Side-chain swaps in a minibinder designed against the citrate lyase gamma chain

Target, the citrate lyase gamma chain from Gammaproteobacteria: MKICESAVAGTLESSDLFVEVEPSETFSLWVSSSATQFRDAIEQHVRRELDKLNVTDGQWRVTDSGALDCIITARLQAAALRGANQQALPWEKFV

Starting design, a helical minibinder of 63 residues: DSKAEKRYQQALKLSRELLSKGLPKGNLAFGWAKVFIDDFRAGKISYEEYDRKMDDLEEAFRQ

Here is the predicted structure of the unmutated complex.
Amino acid sequence: MKICESAVAGTLESSDLFVEVEPSETFSLWVSSSATQFRDAIEQHVRRELDKLNVTDGQWRVTDSGALDCIITARLQAAALRGANQQALPWEKFV
Amino acid sequence: DSKAEKRYQQALKLSRELLSKGLPKGNLAFGWAKVFIDDFRAGKISYEEYDRKMDDLEEAFRQ
């Protein structure tokens, strides 16, 4: 899917993940985490989720405040669908 | 608010059931249930739309 709109998902609150994306032909990803030793693992998780969605564009910013893995997954999926202007949830692709 | 919370707890129960059966998709059910209740609490969707999305979630994951 292609990122055609600016989108956000989540919050900066404790135990949440804040995801921002802007449309761009050039892909970029910036990741920060309140638990800095987990930043690299969170980045790999993010890249894996975007791969599953066939997302290869957009400028992404991800701010982790201690989110559980399932929250990371859901917030990324929500931001990607919103950025691609997709309303239907492709549950079969998520499992 | 009370109705929305009860619906959310039903989705969490589904998540726990799936995980107890060794089905990792239970984690995804939890994550999306949180997306939906957060959207409702933020006023982005109505209760009726929230309830419908939770029905769809339960149908997709209970199969």

The site comprised a target helix running through C70, I71, A74, R75, Q77, A78, L81 and R82, and a later stretch bearing L89, W91 and F94. It offered a largely nonpolar surface, with positive charge at the arginines. Helix 2 of the binder contacted both parts, while helix 3 lay against target W91. All structures and effects described here were computed rather than measured, with each design assessed at its predicted interface.

The first mutant carried D56E in binder helix 3, where the aspartate only grazed target W91. The swap was predicted to strengthen binding to the target, and this became the best design so far. E56 hydrogen-bonded to W91 and packed against it, and binder L28 gained a contact with target T73. The extra methylene probably gave the carboxylate enough reach to accept a hydrogen bond from the tryptophan.

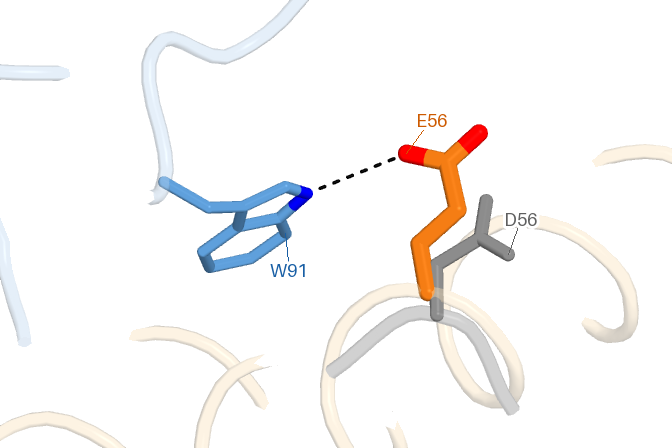
D56E beside target W91, with the old side chain gray, the new one orange and the target residue blue. Dashes in these pictures mark polar contacts in a single prediction; the discussion ignores those that don't recur across predictions.

E56K replaced that glutamate, the hydrogen-bond partner of target W91, with lysine. It made for a worse predicted binder, and E56 was retained. The lysine had no stable contact with the target, and binder L28 and L57 lost their contacts with target T73 and W91, respectively. Lysine is long enough, but its ammonium group cannot accept a hydrogen bond, which may explain the decline.

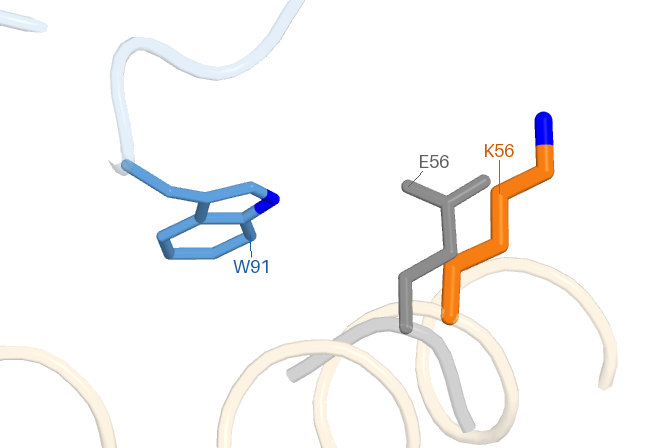
The E56K swap, shown with target W91.

In binder helix 2, L28W enlarged a leucine that rested against target T73 and F94. Predicted affinity worsened, and the swap was dropped. The mutant could not be placed reliably on the target, so its contacts were unknown. The indole may have been too bulky for the space that leucine filled.

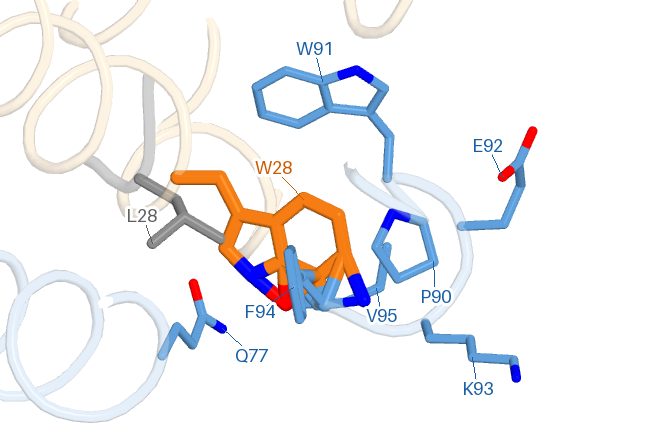
L28W with nearby target residues, including Q77, W91, F94 and V95.

D39S removed the helix 2 carboxylate that formed a salt bridge with target R82. This swap in the binder weakened modelled binding, so D39 stayed. No dependable arrangement of the complex emerged. Serine is short and neutral, and the loss of a countercharge for the arginine was a plausible cause.

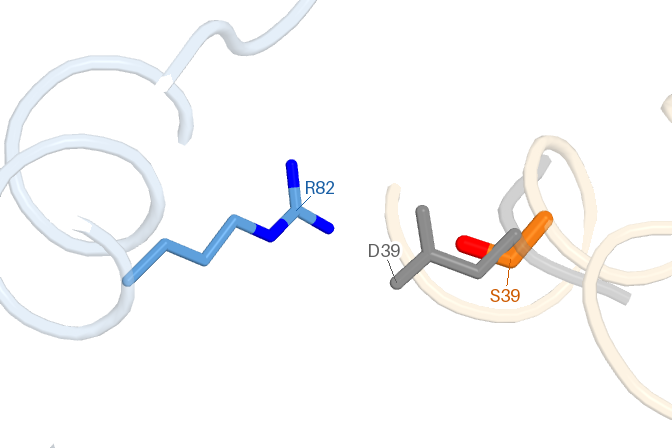
Close-up of D39S and target R82.

F61W placed a larger ring near the end of binder helix 3, where the phenylalanine touched target W91 and V95. The result was a poorer predicted binder than the best design so far. W61 kept the V95 contact but no longer packed against W91. Binder E56 also lost its hydrogen bond to W91, and binder L28 parted from target T73. The added bulk seemed to disturb the fit around the target tryptophan.

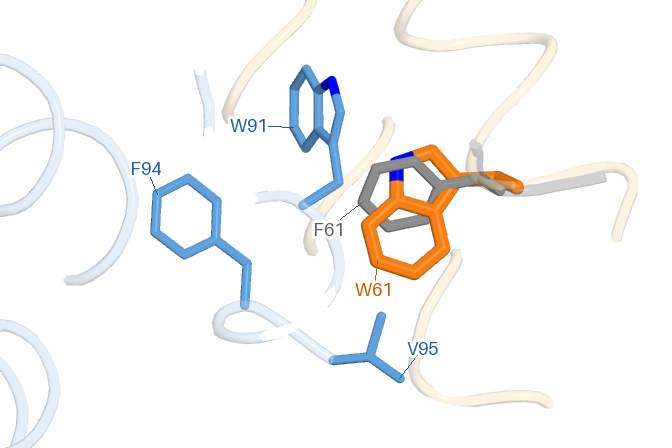
F61W alongside target W91, F94 and V95.

Y47F removed the hydroxyl from a helix 3 tyrosine that had no lasting contact with the target. Predicted affinity was roughly maintained, and the swap was not carried forward. The phenylalanine likewise stayed out of the interface, consistent with the hydroxyl having little part in recognition.

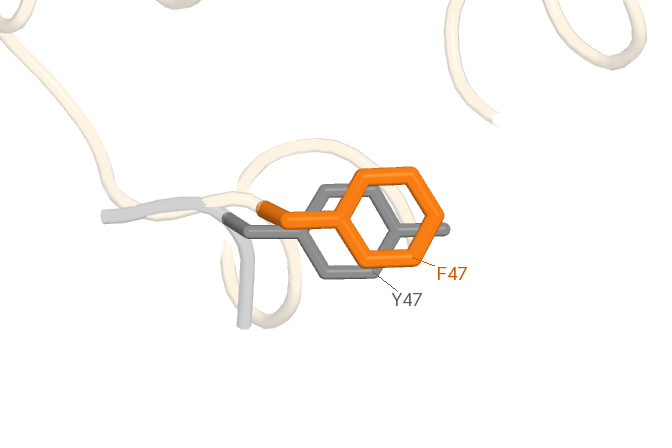
Y47F in the binder, with no target residue near enough to draw.

E56R exchanged the glutamate that packed against and hydrogen-bonded to target W91 for arginine. The swap was computed to weaken binding and was set aside. R56 only brushed W91, and binder L28, W32 and F36 lost contacts with target T73, F94 and W91, respectively. As with lysine, a long, positive hydrogen-bond donor appeared to be no substitute for an acceptor.

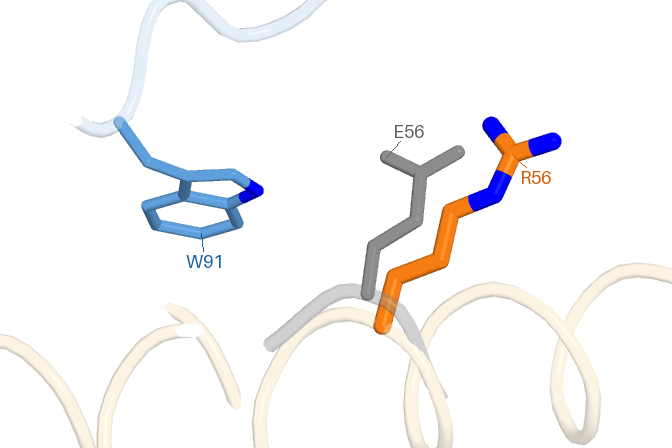
E56R next to target W91.

K53L changed a helix 3 lysine that made only glancing contact with target Q87, L89 and W91. Against the target, it made for a better predicted binder, and the best design so far now carried D56E and K53L. The leucine itself touched L89 and W91 only lightly, so the contacts did not explain the gain. An uncharged, helix-favoring side chain may have been better suited to the edge of this nonpolar patch.

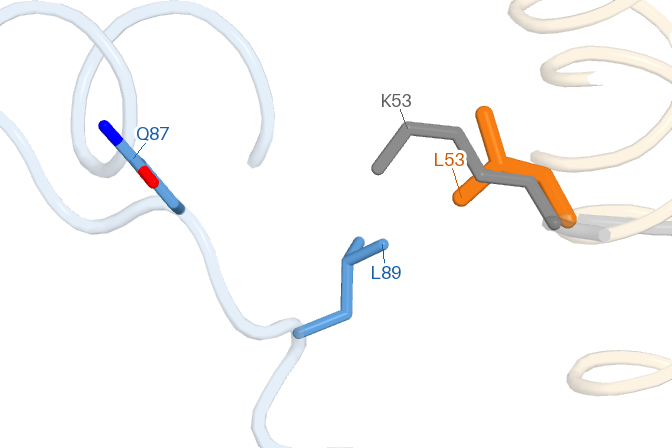
K53L with target Q87 and L89.

F36E put an acid in place of the helix 2 phenylalanine that lay against target L89 and W91. Expected affinity fell, and F36 was kept. The glutamate found no stable partner on the target. Although binder V35 gained a contact with target R75, binder L28 and W32 lost theirs with target A74 and F94, respectively, and the E56 hydrogen bond disappeared. A carboxylate is costly to remove from water and was probably a poor match for the surface that the ring had covered.

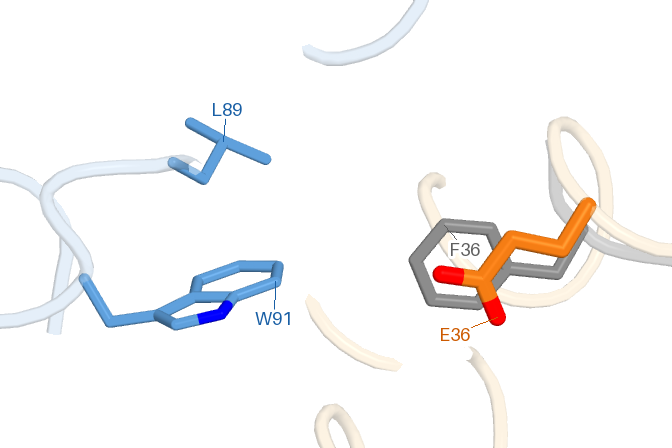
The F36E swap beside target L89 and W91.

D39F replaced the binder's salt-bridge partner for target R82 with an aromatic ring. It was predicted to weaken binding greatly and was discarded. The mutant's position on the target was uncertain, as it had been with serine. Both swaps removed the negative charge, and the larger penalty here may have reflected the added difficulty of accommodating a bulky nonpolar group.

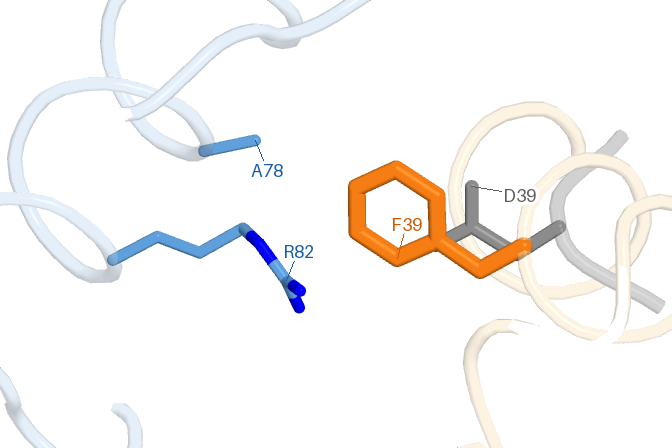
D39F shown with target A78 and R82.

E56M substituted a flexible, uncharged side chain for the glutamate hydrogen-bonded to target W91. This gave a worse modelled binder than the best design so far. Methionine made only marginal contact with W91, binder L57 lost its contact with the same residue, and binder L28 separated from target T73 and A74. Taken with aspartate, lysine and arginine, this suggested that position 56 needed both the reach of glutamate and its carboxylate.

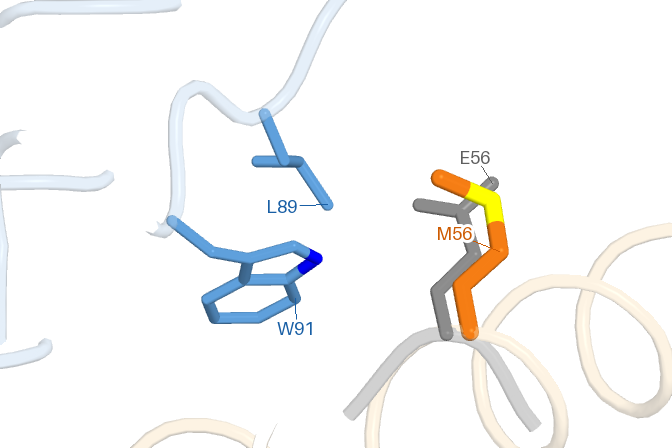
E56M near target L89 and W91.

F61Y added a hydroxyl to the binder ring that contacted target W91 and V95. Computed affinity worsened, and the phenylalanine remained. Y61 held on to W91 but lost V95, and binder L28 lost its contact with target A74. Tyrosine and tryptophan had thus each given up a different neighbor, suggesting that the plain phenyl ring was the best fit for touching both.

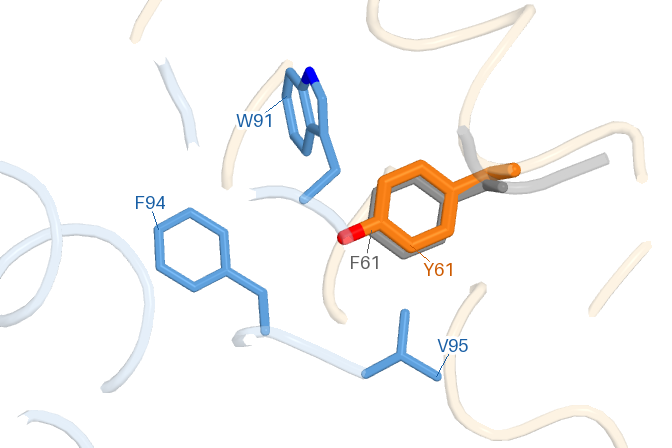
Close-up of F61Y with target W91, F94 and V95.

G31A added a methyl group in binder helix 2, where the glycine scarcely reached target C70, I71 and A74. The swap was predicted to strengthen binding greatly, and it joined D56E and K53L in the best design so far. A31 packed against C70 and I71, although binder V35 lost its contact with A74. The methyl probably filled a small gap between the helices. Alanine also favors helical structure more than glycine does, which may have steadied this part of the binder.

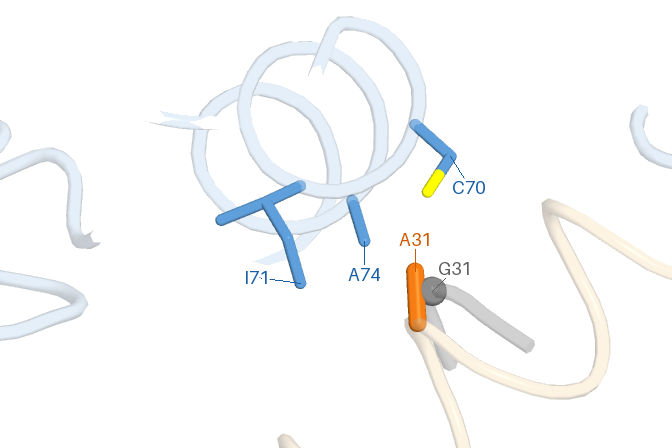
G31A facing target C70, I71 and A74.

D38P replaced a helix 2 aspartate that formed a salt bridge with target R75 while lying near the like charge of target D16. It made for a far worse predicted binder and was not kept. No trustworthy model of the bound mutant was obtained. Proline removed the charge and, lacking a backbone amide hydrogen, may also have distorted the helix, but this swap could not separate those effects.

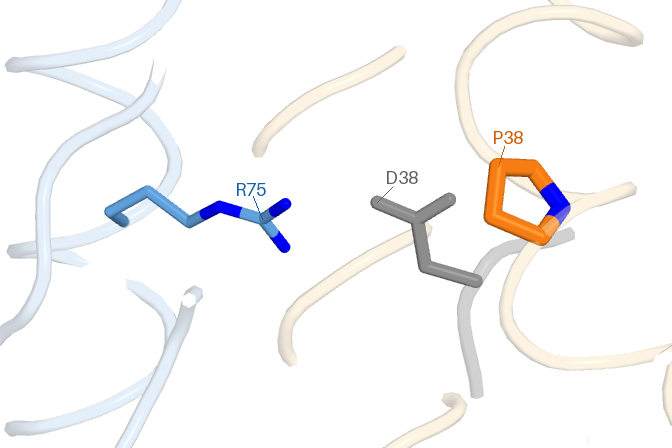
D38P overlaid on the earlier design's pose, with target R75.

S20A altered a serine in binder helix 1 that made no consistent contact with the target. Predicted affinity stayed about the same, and the best design so far was unchanged. The alanine did not engage the target either. Unlike the alanine at position 31, it apparently had no target surface to fit against.

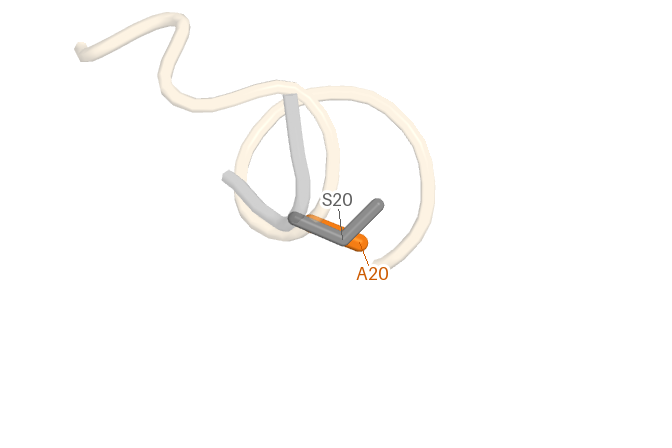
S20A in the binder, with no target residue within drawing range.

W32V shortened the helix 2 tryptophan that touched target A74, Q77, A78, L81, L89, W91 and F94 and hydrogen-bonded to Q77. This swap in the binder sharply weakened predicted binding, and W32 was retained. The mutant's binding arrangement was left unresolved. The indole had bridged both parts of the site, and valine presumably left much of that space empty while offering no side-chain hydrogen bond.

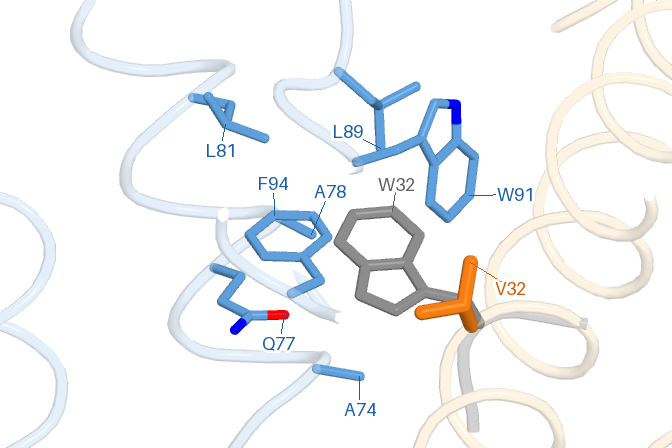
W32V overlaid on the earlier design's pose, among target A74, Q77, A78, L81, L89, W91 and F94.

F36N exchanged the binder ring covering target L89 and W91 for a small, neutral amide. The prediction was for a much worse binder, and the swap was dropped. N36 had no persistent target contact, and binder F30 and W32 lost contacts with target I71 and F94, respectively. Binder K44 no longer sat near the like charge of target R82, but any relief was evidently insufficient. Since neutral asparagine also fared badly, lost nonpolar packing seemed a better explanation at this position than charge alone.

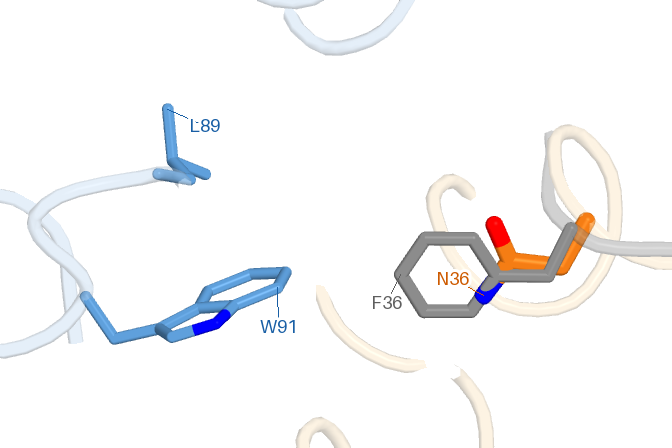
F36N alongside target L89 and W91.

F30L put a smaller aliphatic side chain in place of the helix 2 phenylalanine resting on target C70 and I71. Modelled affinity declined, so F30 stayed. The leucine made no stable target contact, binder K34 lost its packing against I71, and binder D38 was no longer close to target D16. Hydrophobicity alone appeared insufficient without the reach and broad face of the ring.

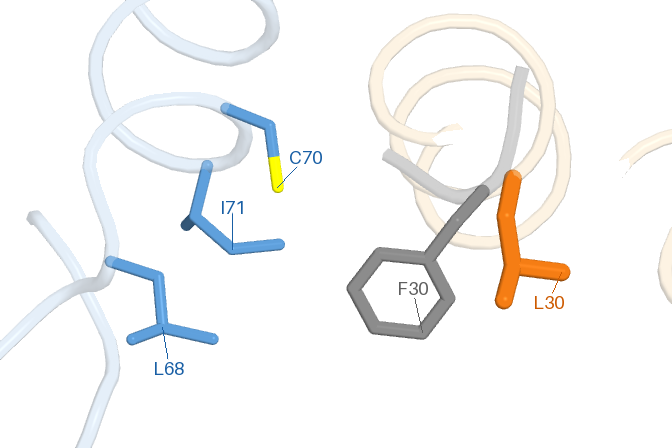
F30L with target L68, C70 and I71.

F36Y added a hydroxyl to the binder phenylalanine that packed against target L89 and W91. It was predicted to weaken binding severely and was not adopted. The tyrosine only skimmed W91, binder W32 lost its contact with target F94, and binder E56 lost both its hydrogen bond and its packing with W91. There may have been neither room nor a partner for the hydroxyl. Every replacement tried here had introduced a polar group and had been accompanied by the loss of the contact between binder W32 and target F94.

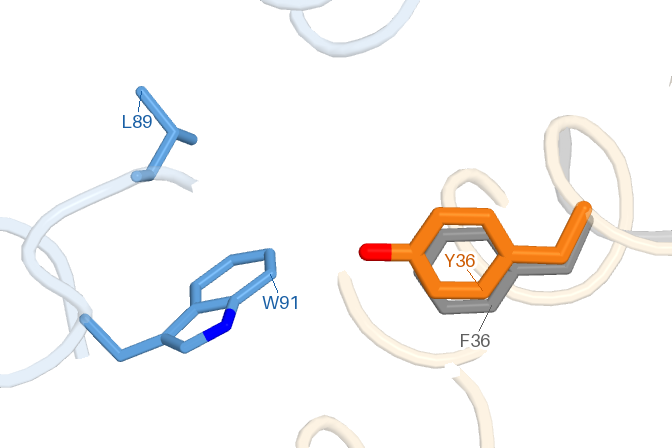
The F36Y swap, shown with target L89 and W91.

The best design overall combined G31A, K53L and D56E. It was predicted to bind far better than the starting design, and its interface was modelled with confidence.

Final sequence: DSKAEKRYQQALKLSRELLSKGLPKGNLAFAWAKVFIDDFRAGKISYEEYDRLMDELEEAFRQ

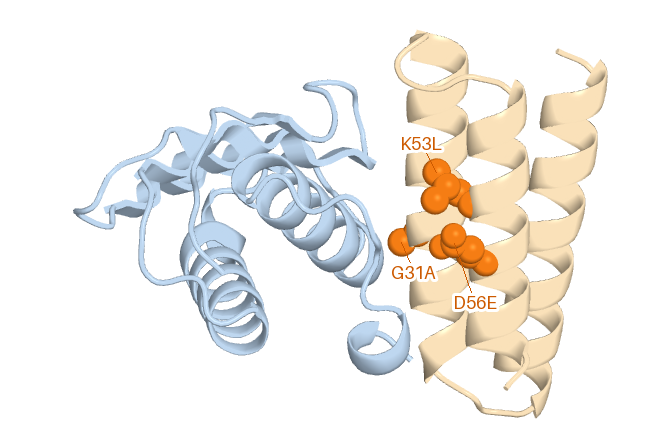
The whole final complex, with the target pale blue, the binder pale orange and the side chains that differ from the start as orange spheres.

The predictions favored a binder whose helix 2 presented a closely fitted nonpolar face. At its center was W32, spanning the site and hydrogen-bonding to target Q77. Binder F36 covered target L89 and W91, binder L28 met target T73 and F94, and binder F30 and A31 covered target C70 and I71. Acidic side chains at binder positions 38 and 39 paired with target R75 and R82. Helix 3 surrounded target W91 with E56, L57, A60 and F61, with glutamate preferred at 56, apparently for its hydrogen bond, and leucine preferred to lysine nearby at 53. Conservative swaps away from the interface, at binder positions 20 and 47, made little difference. The predictions disfavored polar groups at binder position 36, the smaller side chains tried at 30 and 32, glycine at 31, added bulk at 28 or 61, proline at 38, and loss of the carboxylate at 39 or 56.